# Minibinder variants against Phosphoesterase HXTX

The target was Phosphoesterase HXTX from Bacillota.

Target sequence: MKRAIILFPSFDNINIINRIREKYDPLANCIGPHITIVFPFDSDISIDDLKSHFNKVLKGTKRFNVQLKHFTGDYRDGYLFLNVKKGNDNIIELHDKLYSGILERFLLRKITYCPHLTVGRLHQQIEFDKALDELSCYDESFEIVIDKISVENIDDIEHSTIEFSFDLD

Starting binder: MSKEERYYKERRVRRYLNQRYSERYQEKAEEMLEDEDFLGDFVDFIEDNYDLDDLNAKEFKDVFEEFVDSL

Folding the sequences together gives this model.
């Protein structure tokens, strides 16, 4: 069973992000704008055990404000990102707390976790550079309170459904 | 600035260091991603002279190049 743990920030101005993703993100029709906390993993962990894990490691964790603003990219892999400004530390803390106990074995130790919202992936360097130049003109702020965390189930054909959500205090 | 706040600012800086730089600055960005003391020095420079939360990707490149040129 393949799962991931993600945030779905429903910004009031999310249509700006949706329009960017339509141009640049091959996954725009597969999943909405999101921030990944725990990357896709295969396991036989029951839904009840996973819910118990959330209750244990996120006990007393407060909802928090986020602001996403300014675009950048990773030129090596062709990813385009919307950066997290306010709330970056809160998201990293969620990541660190969740990657403990029954999920600890799935931690990707080779990667420094940096919260972000992917808006594209372009493999051609010229297209990547042009997209970043266009995105540099955006100065919009995307702000919301994060009050829940979602566990998605990913099927064999990459369709995503929410298995359950956990509410923050 | 607390140790916790510094830890999180270093993560933000790492995001911007993964963008494209010109040849000599690209080499320094790659070195900084692998050297926590070097990264820490740059974070100190940003905090003394700028506000990281106000920088966009282009402005960050200018600040990074300024820092590298000062070494």
């Amino acid at each position: 069973m393949k799962r991931a743990i993600i945030l779905f920030p429903s910004f009031d101005n999310i249509n700006i992000i949706n329009r960017i993703r339509e141009k640049y993100d091959p996954l725009a029709n597969c999943i909405g704008p999101h921030i990944t906390i725990v990357f896709p993993f295969d396991s036989d962990i029951s839904i009840d055990d996973l819910k118990s894990h959330f209750n244990k490691v996120l006990k007393g964790t407060k909802r928090f404000n986020v602001q996403l603003k300014h675009f950048t990219g990773d030129y090596r892999d062709g990813y385009l990102f919307l950066n997290v400004k306010k709330g970056n530390d809160n998201i990293i803390e969620l990541h660190d707390k969740l990657y403990s106990g029954i999920l600890e074995r799935f931690l990707l130790r080779k990667i420094t976790y940096c919260p972000h919202l992917t808006v594209g992936r372009l493999h051609q360097q010229i297209e990547f550079d042009k997209a970043l130049d266009e995105l540099s003109c955006y100065d919009e702020s995307f702000e919301i309170v994060i009050d829940k965390i979602s566990v998605e189930n990913i099927d064999d054909i990459e369709h995503s459904t929410i298995e359950f959500s956990f509410d923050l205090d | 600035m607390s140790k916790e706040e510094r830890y999180y600012k270093e993560r933000r800086v790492r995001r911007y260091l993964n963008q494209r730089y010109s040849e000599r600055y690209q080499e320094k960005a790659e070195e900084m991603l692998e050297d926590e003391d070097f990264l820490g020095d740059f974070v100190d420079f940003i905090e003394d002279n700028y506000d990281l939360d106000d920088l966009n990707a282009k402005e960050f490149k200018d600040v990074f190049e300024e820092f590298v040129d000062s070494l």

Every structure and binding outcome here came from computation, not measurement.

## Helix 1 and the region around binder residues 53–58

The first variant, Tyr7→Gln/Tyr8→Ser/Arg11→Phe/Leu55→Asn, scored below the starting design, which remained the parent sequence. On helix 1, Tyr7 had grazed target Ile92 and Asp96, Tyr8 had rested against target Asp89 and Ile92, and Arg11 had contacted target Ile92, Thr112 and Tyr113. The loop residue Leu55 had made backbone hydrogen bonds to target His70 and Lys85. The variant could not be placed reliably, and no one mutation could be blamed.

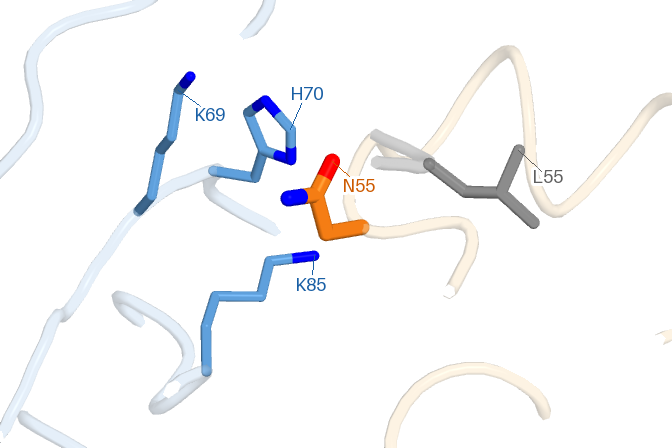
Leu55→Asn overlaid on the parent pose, with the old side chain gray, the new one orange, and target Lys69, His70 and Lys85 blue. These views use one predicted model apiece and draw its polar contacts as dashes; only those that persist from model to model count as bonds in the text.

Arg11→His/Arg12→Val/Arg14→Met/Arg15→Lys left computed binding about level and was not kept. Within helix 1, His11 still touched target Thr112, but Met14 made no lasting contact, and Val12 lost the arginine's hydrogen bond to the target Lys85 backbone. Lys15 bonded to the backbone of target Pro115, replacing Arg15's bonds to target Cys114 and His116. These arginines were apparently replaceable as a group, perhaps because new contacts offset the losses.

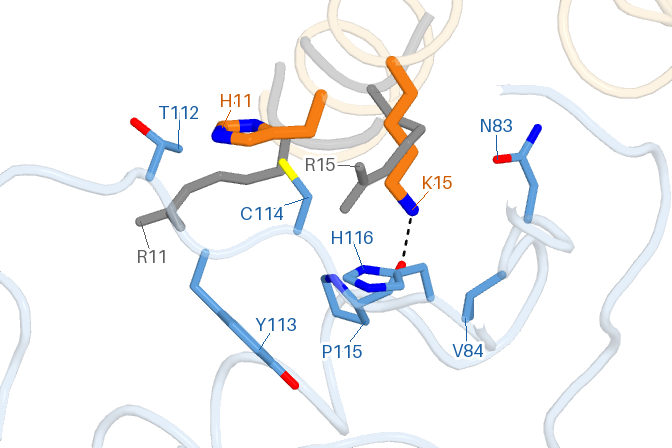
Arg15→Lys and Arg11→His beside target Thr112, Tyr113, Cys114, Pro115 and His116.

Tyr16→Asn alone was predicted to weaken binding. This helix 1 tyrosine had lain against target Thr72 while hydrogen-bonding to target Asn83 and Lys85. Asparagine is polar but much shorter, so it probably could not span both sites, although there was no dependable model to confirm this.

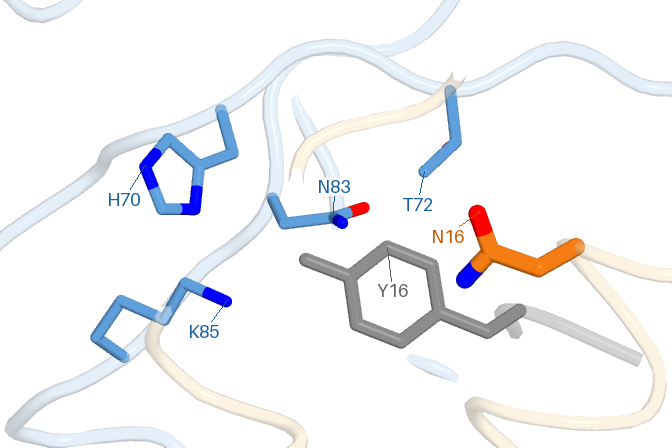
Tyr16→Asn with target His70, Thr72, Asn83 and Lys85.

Computed binding went down with Lys58→Thr, in helix 4. The lysine had touched target Ser136 and hydrogen-bonded to it. The variant's placement was uncertain, but a short, branched threonine plausibly lacked the reach, and it also tends to suit helices less well.

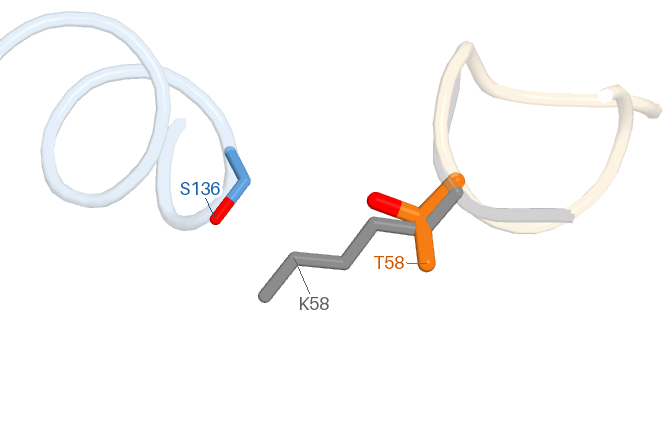
Lys58→Thr overlaid on the parent pose, next to target Ser136.

Tyr8→Lys/Arg12→Gln/Tyr16→Glu/Leu55→Ile was predicted to be damaging. It removed two aromatic rings from helix 1, and Arg12, Tyr16 and the Leu55 backbone had all hydrogen-bonded to target Lys85. Disturbing that cluster may have outweighed any attraction between Glu16 and the target lysine, but no trustworthy complex emerged.

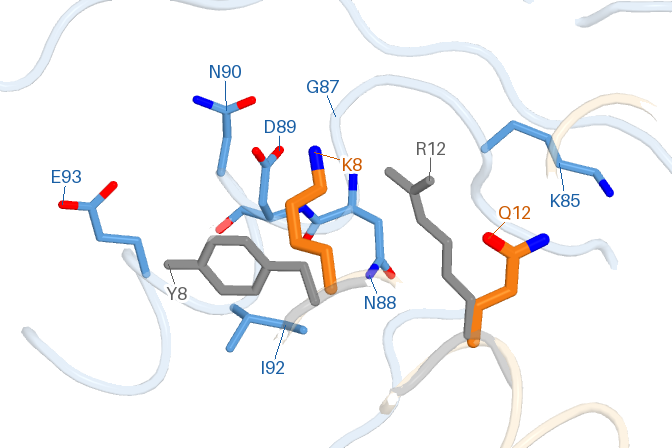
Tyr8→Lys and Arg12→Gln overlaid on the parent pose, near target Lys85, Asn88, Asp89 and Ile92.

The pair Arg12→Gln/Glu30→Gln scored below the parent sequence. Arg12 had contacted target Lys85 and Asn88, while Glu30 in helix 2 had formed a salt bridge with target Arg76. Neutral glutamine cannot keep that charge pairing, a possible cause, though the binding mode was unresolved and the mutations were not separated.

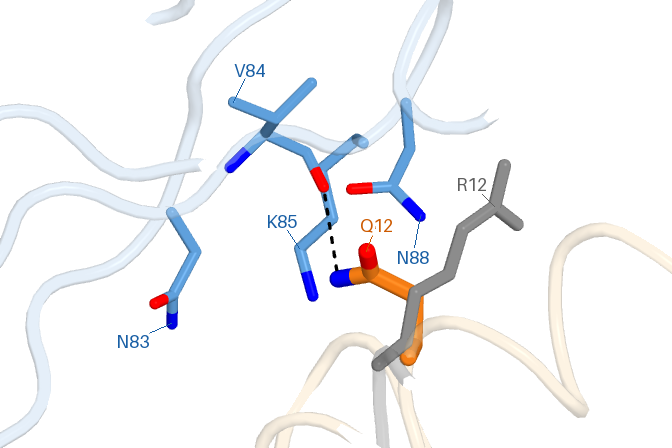
Arg12→Gln among target Asn83, Val84, Lys85 and Asn88.

With Tyr16→Leu, computed binding fell. Leucine offered hydrophobic bulk for target Thr72, but neither a flat ring nor a hydroxyl for target Asn83 and Lys85. The variant had no convincing placement, but the result suggested that hydrophobicity alone was not enough here.

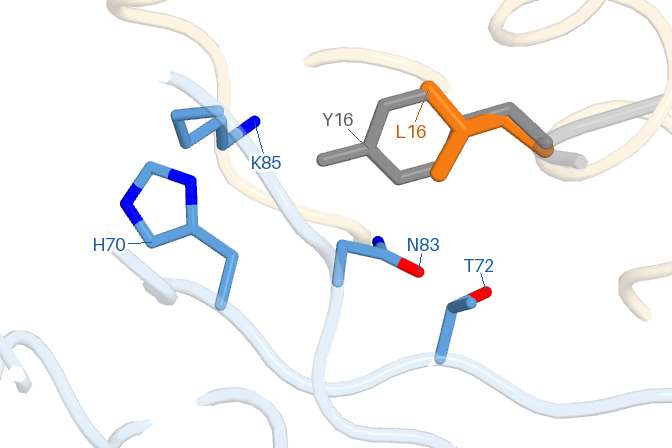
Tyr16→Leu near target His70, Thr72, Asn83 and Lys85.

Asp53→Gln/Asn56→Leu, in the loop before helix 4, was predicted to weaken binding. Asp53 had only brushed target Lys85, and Asn56 had leaned on target His70. These modest contacts did not explain the result, and the new ones could not be modelled reliably. Aspartate and asparagine often support turns, so loop shape may have mattered.

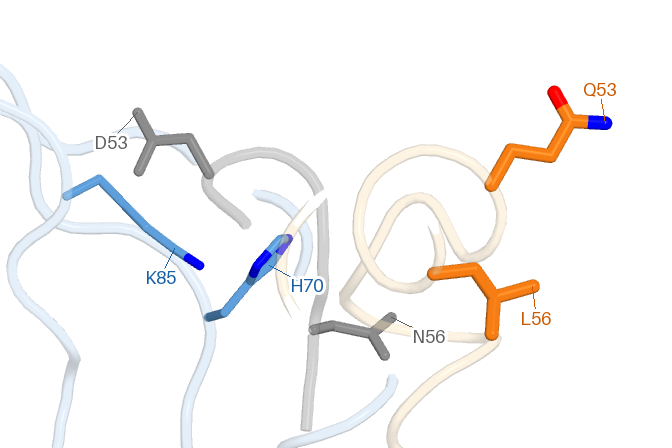
Asn56→Leu and Asp53→Gln overlaid on the parent pose, with target His70 and Lys85.

## Helix 1, the adjoining loop and other interface contacts

Arg11→Met was predicted to be tolerated, with no clear gain, and was not carried forward. Methionine kept the packing against target Ile92 and Thr112, and lay against target Tyr113 instead of bonding to its backbone. Nearby, binder Arg15 gained packing with target Cys114, while binder Arg14 left target Thr112. Position 11 thus seemed not to need a charge.

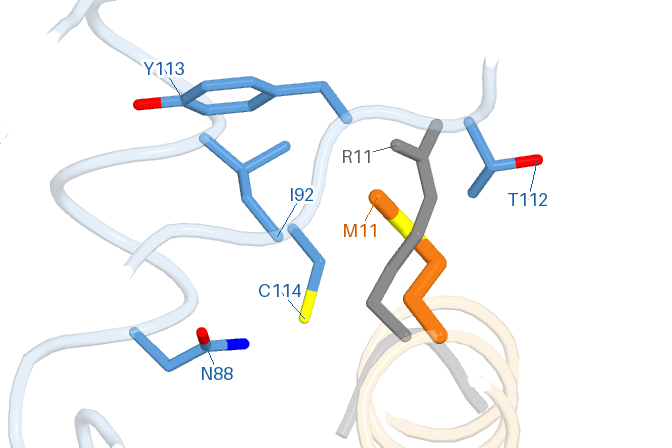
Arg11→Met beside target Ile92, Thr112, Tyr113 and Cys114.

Arg11→Tyr/Arg12→Ile/Tyr16→Phe/Asn56→Asp lowered computed binding. Phenylalanine kept the ring at position 16 but lacked the hydroxyl suited to target Asn83 and Lys85. That loss could have contributed, but the residues facing target Ile92, Asn88 and His70 changed too, and the resulting geometry was uncertain.

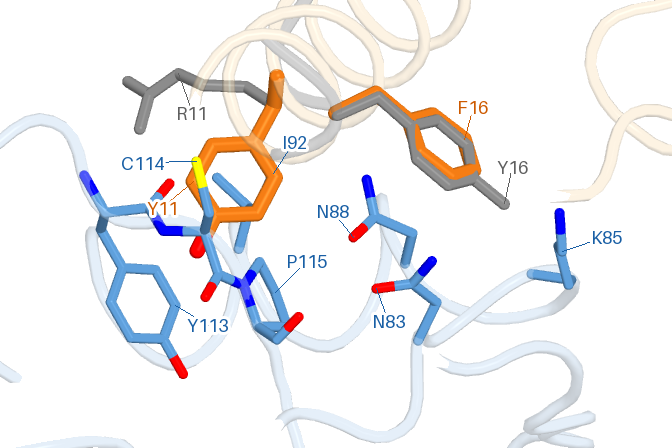
Tyr16→Phe and Arg11→Tyr overlaid on the parent pose, with target Asn83, Lys85, Ile92 and Tyr113.

Tyr7→Leu/Tyr16→His/Arg20→Ala/Glu30→Asn scored below the parent sequence. Arg20, in the loop after helix 1, had touched target Tyr75, hydrogen-bonded to target Gln125 and paired with target Asp129. The variant removed the binder charges behind both this salt bridge and the one to target Arg76, besides replacing Tyr16. Without a credible pose, any of these remained a possible cause.

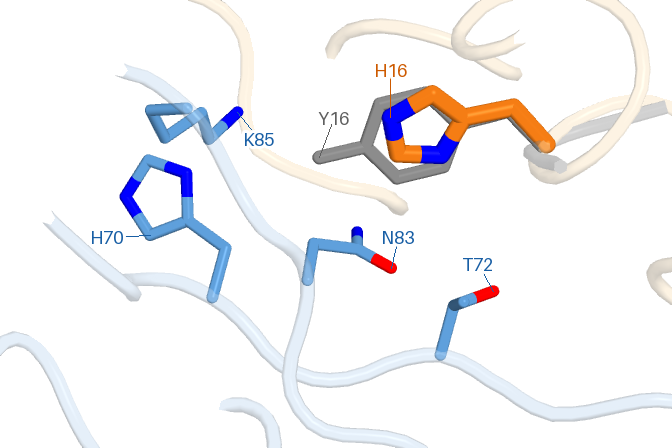
Tyr16→His overlaid on the parent pose, near target His70, Thr72, Asn83 and Lys85.

Asn18→Phe/Arg20→Leu/Asp53→Ser/Leu55→Ser was predicted to be damaging, so the starting design was still the parent sequence. Asn18 in helix 1 had touched target Asp74 and hydrogen-bonded to target Arg76. Nonpolar side chains could reproduce neither that bond nor Arg20's salt bridge, and the serines altered the loop facing target Lys85. The complex was too poorly defined to distinguish these effects.

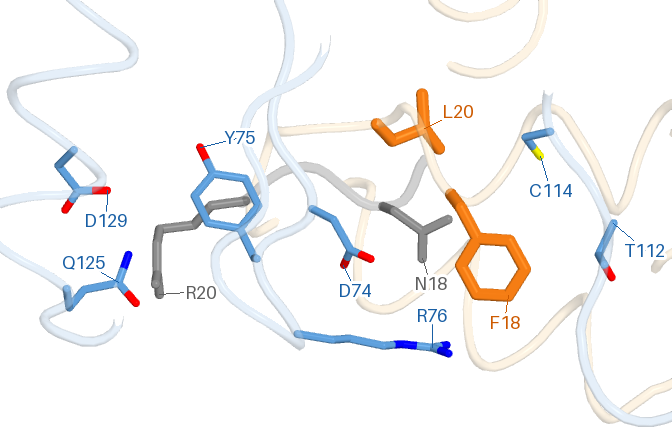
Asn18→Phe and Arg20→Leu with target Asp74, Tyr75, Arg76, Gln125 and Asp129.

Arg12→His was predicted to strengthen binding and became the parent sequence. Arginine had bonded to the target Lys85 backbone and rested on target Asn88. Histidine sat against target Asn83 and Lys85 and hydrogen-bonded to the latter, while binder Tyr8 shifted from target Asp89 and Ile92 to Asn88. A compact, mostly neutral polar ring may have suited the neighbourhood of a target lysine better than another positive charge.

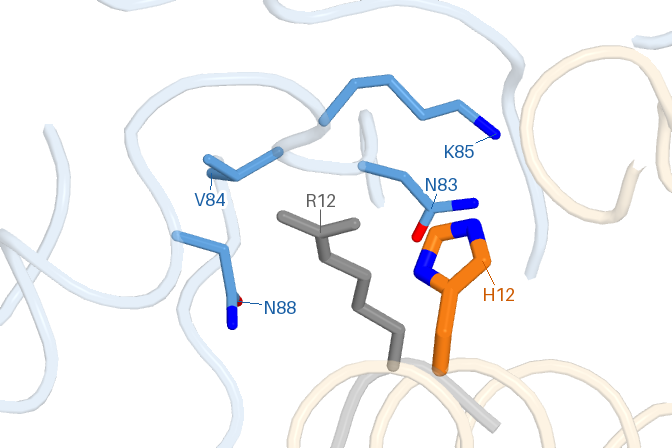
Arg12→His among target Asn83, Val84, Lys85 and Asn88.

## The ends and middle of helix 1

Computed binding went up with Glu4→Gln/Asn18→Met, and both mutations joined His12 in the parent sequence. Glu4 had skimmed target Asp89, whereas Gln4 skimmed target Glu93, so removing the charge may have eased repulsion from this acidic patch. Met18 lost the hydrogen bond to target Arg76 but kept the contact with target Asp74 and a backbone-to-backbone bond with target Tyr75. Binder Tyr7 also gained contacts with target Ile92 and Asp96, although some packing elsewhere on the helix was lost. Neither mutation could be credited alone.

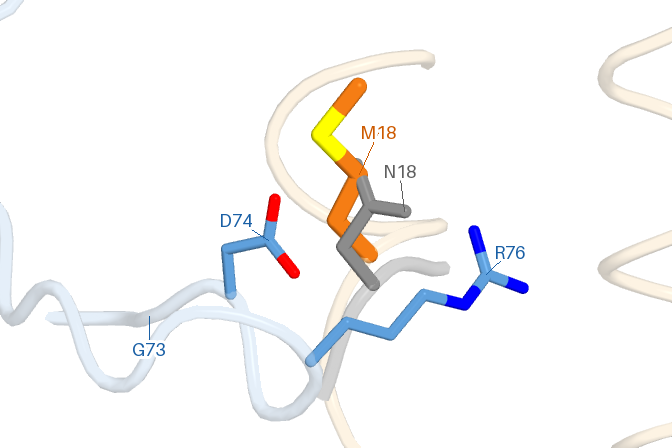
Asn18→Met beside target Gly73, Asp74 and Arg76.

Arg11→Leu/His12→Gln/Met18→His/Gln19→Leu scored above that parent sequence and replaced it. Leu11 met target Cys114 in place of the arginine's contacts with target Ile92, Thr112 and Tyr113. Gln12 exchanged packing on target Lys85 for hydrogen bonds to target Asn83 and the Val84 backbone, and His18 kept the methionine's contacts. In the loop, Gln19 had shared a backbone hydrogen bond with target Gly73, whereas Leu19 nestled against target Gly73 and Leu132.

The new hydrophobic contacts and hydrogen bonds could both have helped. Gln12 had earlier scored lower alongside Glu30→Gln, suggesting that the lost salt bridge or the different sequence background had mattered there.

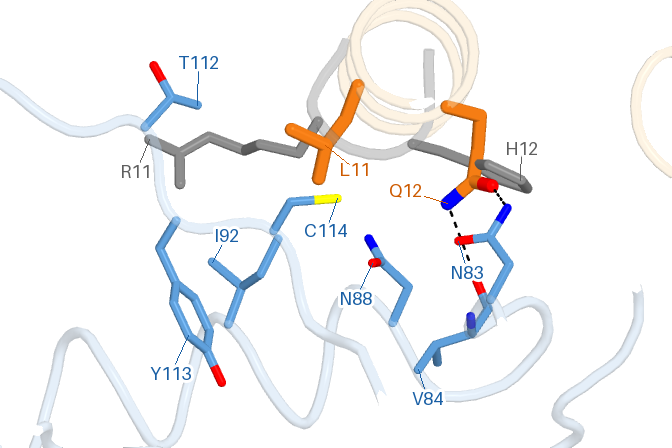
Arg11→Leu and His12→Gln with target Asn83, Val84, Ile92, Thr112 and Cys114.

Tyr8→Asn/Gln12→Tyr/Arg15→Met/His18→Lys was predicted to weaken binding and was dropped. Asn8 traded the ring's packing on target Lys85 and Asn88 for hydrogen bonds to target Asn88 and Asp89. Tyr12 bonded to the backbone of target Val84 and Lys85 but not to Asn83, and Lys18 kept the histidine's contacts. Met15 stayed against target Thr72, Phe81 and Cys114 but lost the arginine's hydrogen bonds to target Cys114 and His116. That loss may have contributed, although the earlier Lys15 variant had held level with a different hydrogen bond.

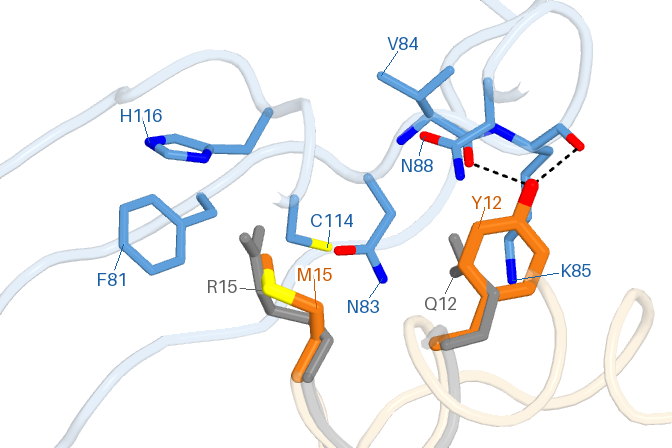
Arg15→Met and Gln12→Tyr with target Phe81, Val84, Lys85, Cys114 and His116.

## The whole interface

The best design carried Glu4→Gln/Arg11→Leu/Arg12→Gln/Asn18→His/Gln19→Leu. It scored far above the starting design, and its interface was predicted with confidence.

Final binder: MSKQERYYKELQVRRYLHLRYSERYQEKAEEMLEDEDFLGDFVDFIEDNYDLDDLNAKEFKDVFEEFVDSL

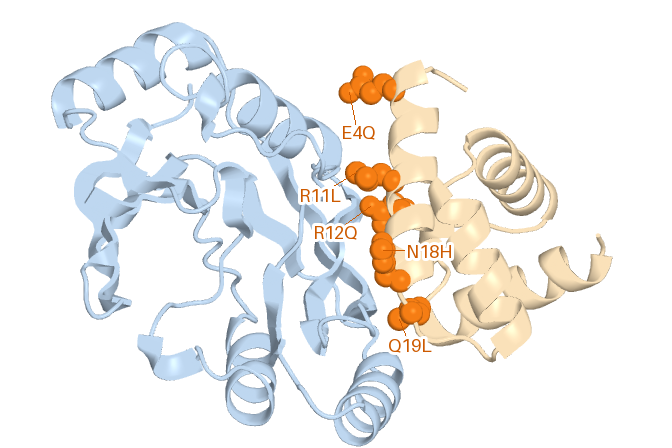
The final complex, with the target pale blue, the binder pale orange and the side chains that differ from the start as orange spheres.

The predictions favored an interface carried by helix 1 and the following loop. Binder Tyr8 covered target Lys85 and Asn88, and Arg15 combined a long packing surface with hydrogen bonds to target Cys114 and His116. Tyr16 lay on target Thr72, and every variant replacing it scored lower, though its early hydrogen bonds were absent from the final model. Around this core, the favored designs kept binder Arg20 and Glu30 paired with target Asp129 and Arg76, the loop at Leu55 and Asn56 against target His70, and the long Lys58 reaching target Ser136.

Among the changed positions, the predictions favored a neutral polar residue at 4, where glutamine finally bonded to target Asp89, histidine or glutamine at 12, and leucines at 11 and 19. Only histidine at 12 showed a gain in isolation. Position 18 accepted several side chains, probably because its bond to target Tyr75 used the backbone. The predictions argued against replacing Tyr16 or shortening Lys58 to threonine and, less directly, against removing the salt bridges or altering the loop at binder residues 53–56.